# A minibinder against a TNase-like domain

An arginine projecting from a helix was the most distinctive residue of this site on a TNase-like domain-containing protein from a Halieaceae bacterium. All contacts and outcomes here came from structure prediction, and real binding may differ.

Target sequence: MGRLLLFTLLLCTLGANAQTVQDGDSIIRGDGVRVRLYGIDAPEKDQPYGREARRVLKQYMPLVAKMKEYDEDRYGRLVVELFTEDNKSINAAMICSGAAWWYEYYAPDRPQFKQCQEDAQRSKRGLWAEEDVVAPWEWRRR

Starting binder, 65 residues: MIELKSAADYFRAVLEVNAVFMDLKKSGSSGPKTLDEFLEAAAEKTGYDPELFREPYADDFPEER

Computed backbone of the complex, before any changes:
Amino acid sequence: MGRLLLFTLLLCTLGANAQTVQDGDSIIRGDGVRVRLYGIDAPEKDQPYGREARRVLKQYMPLVAKMKEYDEDRYGRLVVELFTEDNKSINAAMICSGAAWWYEYYAPDRPQFKQCQEDAQRSKRGLWAEEDVVAPWEWRRR
Amino acid sequence: MIELKSAADYFRAVLEVNAVFMDLKKSGSSGPKTLDEFLEAAAEKTGYDPELFREPYADDFPEER
């Protein structure tokens, strides 16, 4: 009950009416702004675990209460970190759940992201349970 | 049934239910055939309220599937 109110009110105050999760690291806001999650890279739609990664982000979206904006990426997307009311990083949770990779090149100074990835790998969580694990940036180069 | 009182509890619940889904998906034809069967199995295995996961998993269980 309370989380529906938080989700609706806070996301509306961030300038969006409705949000569409595109994949595990991308959202389109109701105002059409393309949003990219900072420091993570989720499996592509056509990649193993890609559909599941999108579902996990959809499940976390109702908890979003706060947003930290970074610069736009080279594709014109607004790069953000999303947080719960009690300041838990949604971006970190995506990594911890095994729904996304830590994108070390863009976020080298994030020990929480590193810890999440190592924990997910050790536990064979999410994408780390797939038989042939391929990074999304490598998948895009096939 | 376990109550979800914090974001951390919710993150854990999402992880655990997803793990159940992936394990049951590997069961193939012996796994759940409908959303309701999946939700019942997930609640039994995890103790979390199955209605929290109905909408997120709906697309994985089309009605005639």

That arginine, target R55, met N18 and F21 from binder helix 1, and Y57 and D60 from helix 3. Binder F11 lay in a largely hydrophobic patch formed by target Y60, L63, K88, I90 and A93. Each trial altered the parent sequence, meaning the best binder so far, and was compared with it.

## Helix 3 and the middle of helix 1

Trial 1 made L4->F, F53->W, E55->V and Y57->F, and the modelled interface deteriorated. Binder F57 still rested against target R55, the larger W53 still only grazed target Q59, and position 4 stayed out of contact. V55 gave up a marginal contact with target K58, while binder N18 switched a hydrogen bond from target Y49 to Q59.

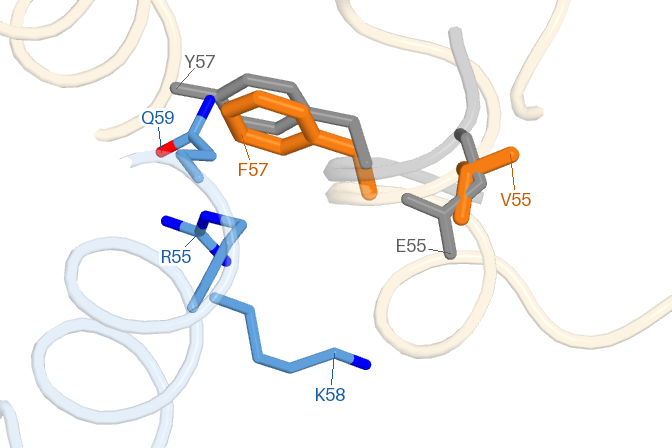
Y57->F and E55->V near target R55, K58 and Q59, with old side chains gray, new ones orange and target residues blue. Here and below, any dashes link polar atoms that lie close in one sampled model; some don't hold up in repeat predictions, and the text doesn't count them.

Trial 2 combined F11->K, N18->D, F21->M and L52->I, giving a far poorer predicted binder. It could not be placed reliably on the target. Putting a charge where binder F11 had filled the hydrophobic patch was a plausible cause, though not an isolated one.

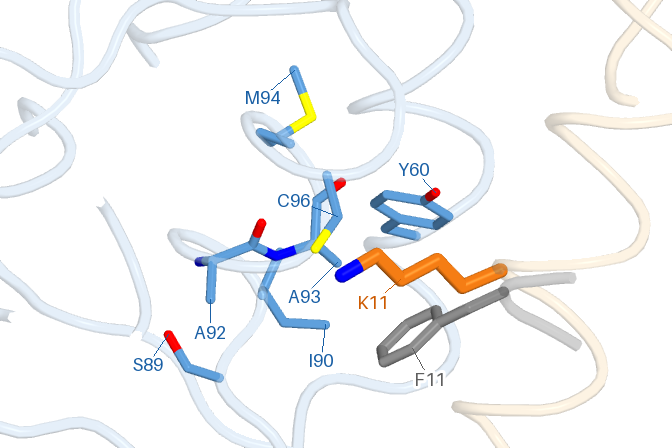
F11->K, laid onto the parent's pose, near target Y60, I90 and A93.

With V14->Q and Y57->E in trial 3, the modelled interaction got much weaker, and no dependable binding geometry emerged. Binder V14 had lain against target Q59 and Y60, and binder Y57 against target R55, so the more polar replacements probably sacrificed packing.

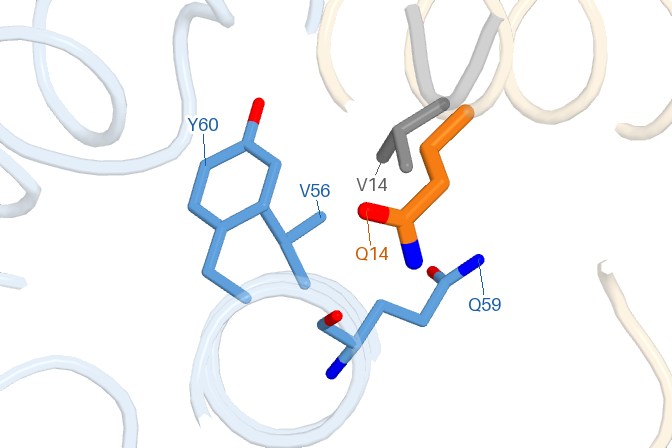
V14->Q, laid onto the parent's pose, beside target V56, Q59 and Y60.

Trial 4, Y57->R with D60->N, was far inferior by the score, and its placement was uncertain. Binder D60 had formed salt bridges with target R51 and R55. Removing that acid while adding a positive charge nearby likely turned attraction into repulsion.

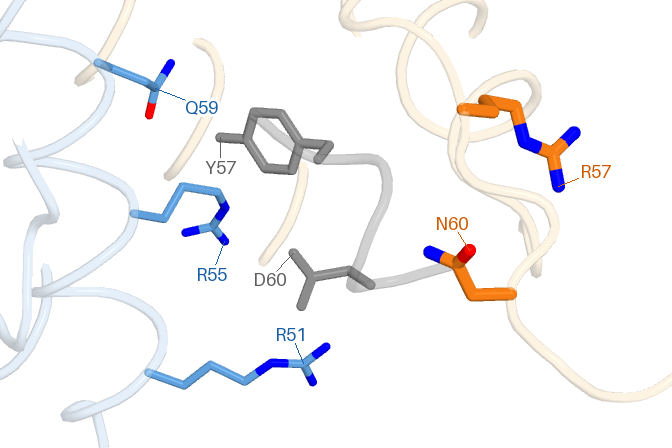
D60->N and Y57->R, laid onto the parent's pose, near target R51 and R55.

Trial 5 introduced F11->Y, N18->I, Y57->F and D60->W, which were predicted to weaken binding greatly. The complex was too uncertain for new contacts to be read. Chemically, isoleucine could not keep the side-chain hydrogen bonds of binder N18, nor tryptophan the salt bridges of D60.

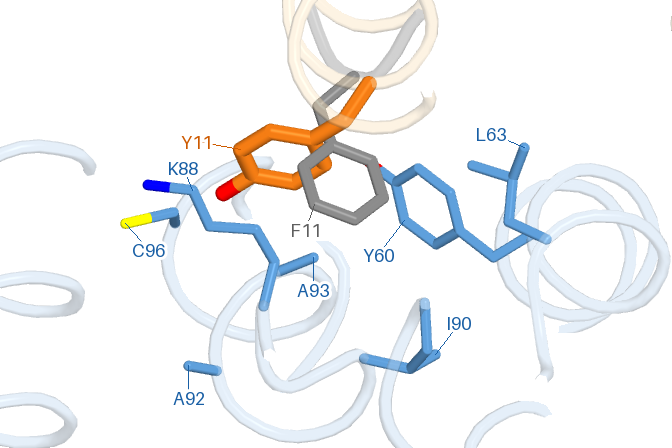
F11->Y among target Y60, L63, K88 and I90.

## The two ends of helix 1

In trial 6, A7->F, A8->D, E40->A and Y57->F improved the modelled interface. Binder A7 had reached only target T84, whereas F7 also covered Y60, L63, K88 and A93. Binder F11 yielded target Y60, L63 and K88 and met C96 instead, and binder Y10 settled against target Q59 and Y60. Since binder D8 and A40 made no lasting contact and F57 kept the same partner, broader hydrophobic coverage was a possible explanation. This variant became the parent sequence.

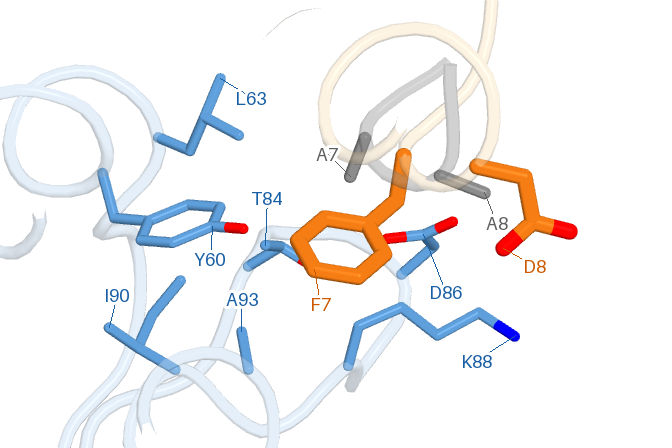
A7->F and A8->D near target Y60, L63, T84 and K88.

Trial 7 paired F7->T with M22->D and produced a better predicted binder. The smaller T7 stayed against target T84 and K88 and hydrogen-bonded to D86. Binder F11 regained target Y60 and L63, and binder D8 formed a salt bridge with target K88, although binder Y10 lost its added packing.

Farther along the helix, binder M22 had only brushed target E52. D22 lay against target Y49, hydrogen-bonded to it and made a salt bridge with R55. Both new side chains appeared to suit their polar surroundings, but their contributions were not separated. Both were carried into the new parent sequence, alongside D8, A40 and F57.

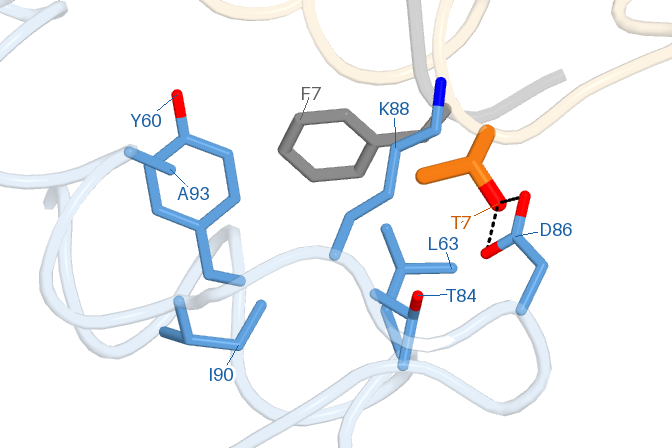
F7->T near target Y60, L63, T84, D86 and K88.

After D22->Y and E55->D in trial 8, the modelled interaction got weaker. Binder Y22 found no stable partner, forfeiting the links to target Y49 and R55. Binder E55 formed a salt bridge with target K88's fellow lysine, K58, in the parent sequence, but the shorter aspartate scarcely reached it.

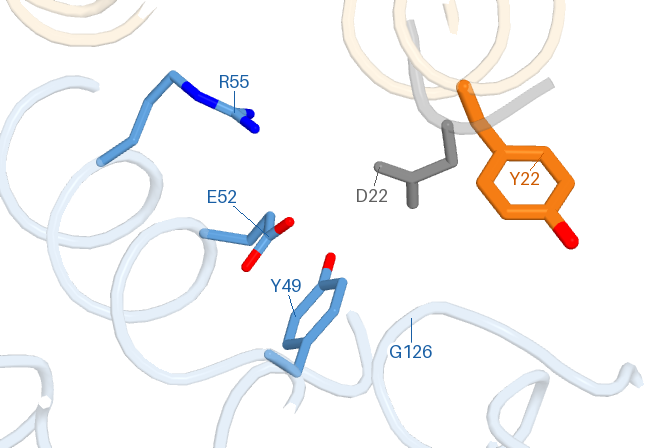
D22->Y near target Y49, E52 and R55.

Trial 9 made N18->S, D22->S, K25->R and E55->D, and the modelled interface deteriorated sharply. Binder N18 had hydrogen-bonded to target R55 and Q59, and serine seemed too short to do so. Binder S22 lost target Y49 and R55, while the salt bridges to target E52 and K58 disappeared even though binder R25 and D55 kept the original charges.

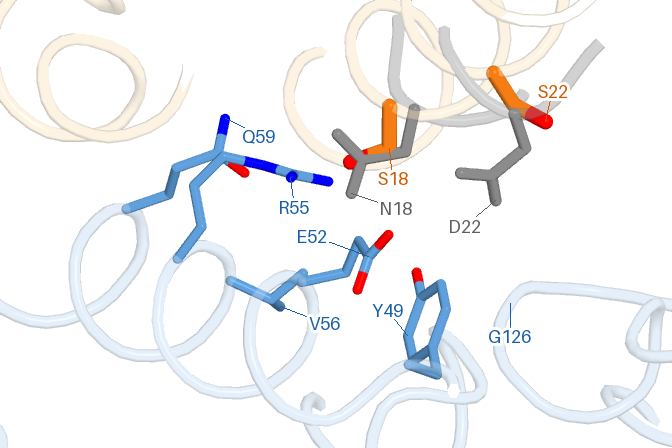
N18->S and D22->S near target Y49, R55, V56 and Q59.

## The central helix contacts and the hydrophobic patch

Trial 10, carrying Y10->V, V14->H, P56->W and F57->Q, was a much poorer predicted binder. V10 lacked the hydroxyl for a hydrogen bond to the backbone of target Q59, and Q57 no longer covered target R55. Binder N18, E55 and D60 also lost links to target R55, K58 and R51, respectively. Binder H14 kept its neighbours and W56 gained a backbone hydrogen bond to target Q59, evidently without compensating.

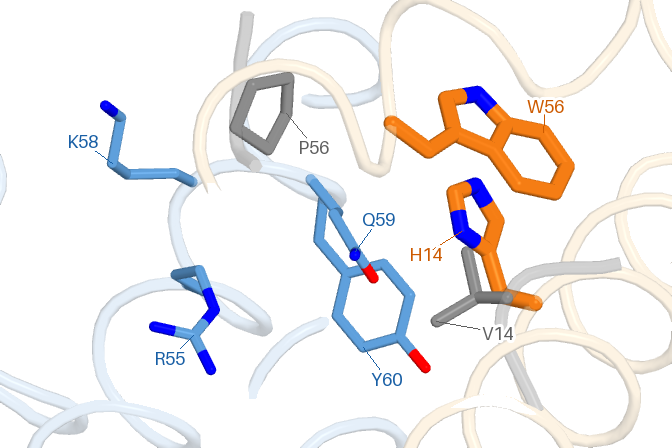
V14->H and P56->W near target K58, Q59 and Y60.

In trial 11, T7->S, F11->L, N18->L and K25->M were predicted to weaken binding severely. Binder S7 preserved the hydrogen bond to target D86, but L11 fell short of target T84, I90 and A93, suggesting that leucine underfilled the patch. Binder L18 traded hydrogen bonds for contact with target V56, and M25 could not pair with target E52.

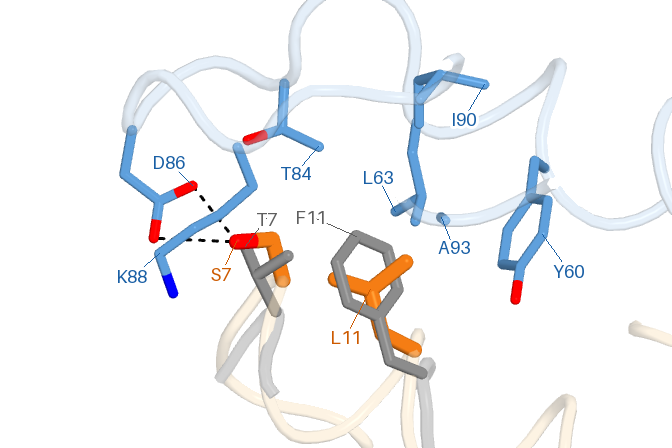
F11->L and T7->S near target Y60, L63, D86 and I90.

Trial 12 brought together D22->N, K25->E, F53->A and F57->L, and proved far inferior by the score. Neutral binder N22 hydrogen-bonded to target R55 but lost the salt bridge and the hold on Y49. Binder E25 turned from target E52 to R51 and R55, while A53 largely withdrew from target Q59 and L57 stayed against R55. New salt bridges alone did not ensure a better design.

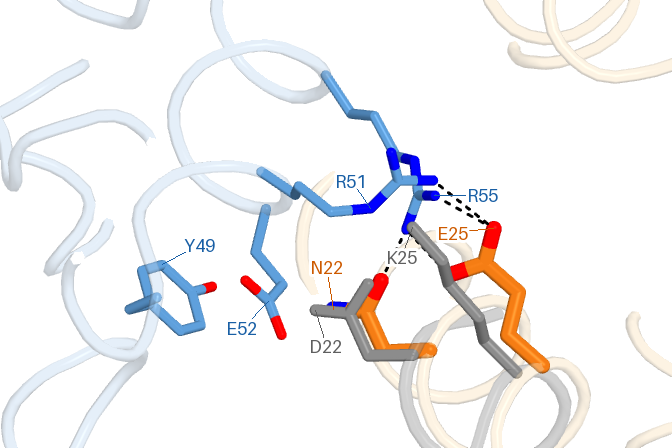
D22->N and K25->E near target Y49, R51, E52 and R55, with the old binder laid onto the new pose.

Trial 13 tested F11->Y, L15->Y, N18->Y and E55->T, and the modelled interaction became much weaker. Binder Y15 and Y18 gained neighbours, but Y11 retained only target Y60 and A93, perhaps because its hydroxyl suited the patch poorly. Binder T55 lost the salt bridge to target K58, and binder D22 separated from target Y49.

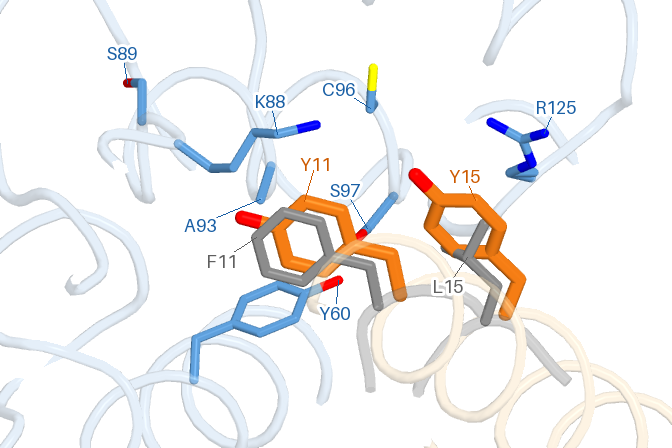
F11->Y and L15->Y near target Y60, A93, C96, S97 and R125.

## The charged rim and its neighbours

The substitutions D8->A, Y10->R, K26->P and D60->E made trial 14 a poorer predicted binder. Binder E60 kept the salt bridges with target R51 and R55. However, A8 lost target K88 and R10 lost the backbone hydrogen bond to target Q59. Proline may also have disturbed binder helix 1.

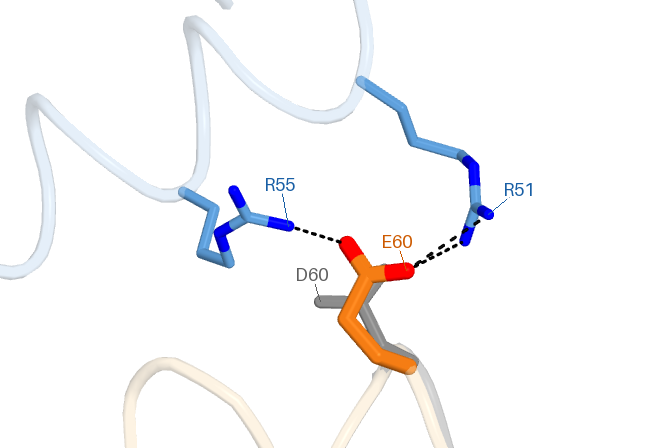
D60->E beside target R51 and R55.

With F11->L, F21->K, E55->P and D59->E in trial 15, the modelled interface deteriorated greatly. No trustworthy arrangement was found, so contacts could not explain the result. Possible causes included a smaller side chain in the hydrophobic patch, a lysine beside target R55 and an extra proline in binder helix 3.

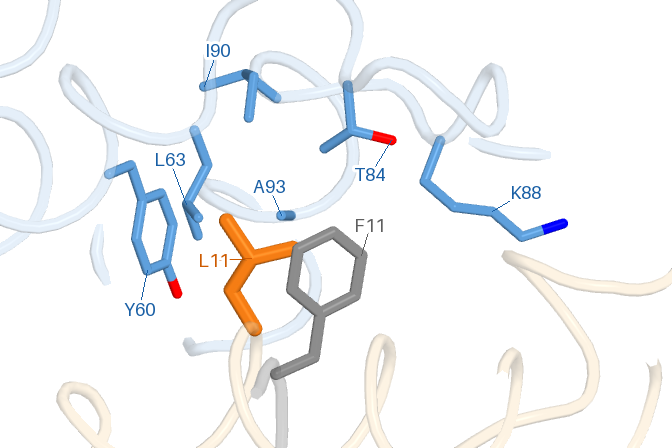
F11->L among target Y60, L63, I90 and A93.

Trial 16 made L15->M, N18->T, K25->D and F57->Y, and was inferior by the score. Binder M15 and Y57 kept their predecessors' partners. The likelier costs were T18, which lost the hydrogen bonds to target R55 and Q59, and D25, which put a negative charge near target E52.

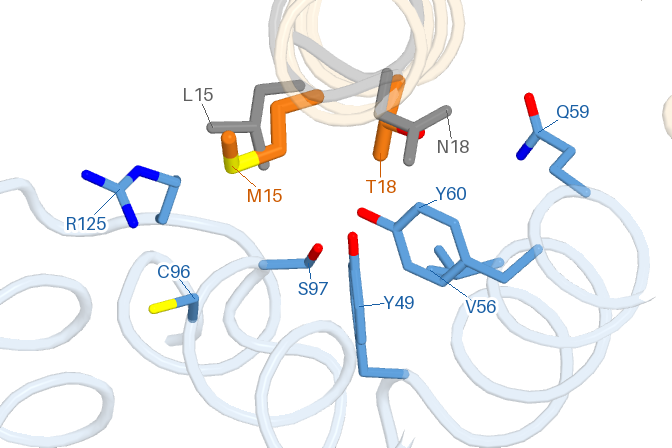
L15->M and N18->T near target Y49, V56, Q59, S97 and R125.

## The whole interface

The best design came from trial 7 and was a far better predicted binder than the start. Its net substitutions were A7->T, A8->D, M22->D, E40->A and Y57->F.

Final sequence: MIELKSTDDYFRAVLEVNAVFDDLKKSGSSGPKTLDEFLAAAAEKTGYDPELFREPFADDFPEER

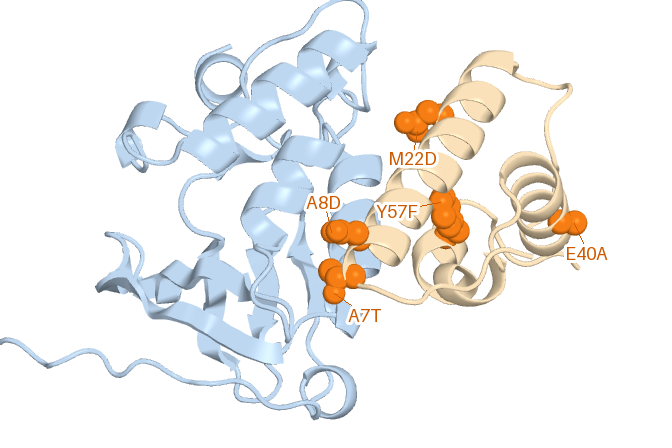
The final complex, with the target pale blue, the binder pale orange and side chains that differ from the start as orange spheres.

The predictions favored a hydrophobic core on binder helix 1: phenylalanine at 11 for the patch around target Y60, L63 and I90, compact V14 beside it, and L15 against target S97 and R125. Binder F21 and an aromatic ring at 57 covered target R55. Around these, they favored hydrogen bonds from binder T7 to target D86, from Y10 to the target Q59 backbone, and from N18 to target R55 and Q59.

At the mostly basic rim, the predictions favored binder acids: D8 for target K88, D22 for R55 and nearby Y49, E55 for K58, D59 for R54, and D60 for R51 and R55. Binder K25 supplied the opposite charge for target E52. They disfavored variants that replaced binder F11 or N18, removed the acid at 22 or 60, shortened E55, or set a positive charge beside target R55. Because every trial combined substitutions, these preferences for individual positions remained inferences.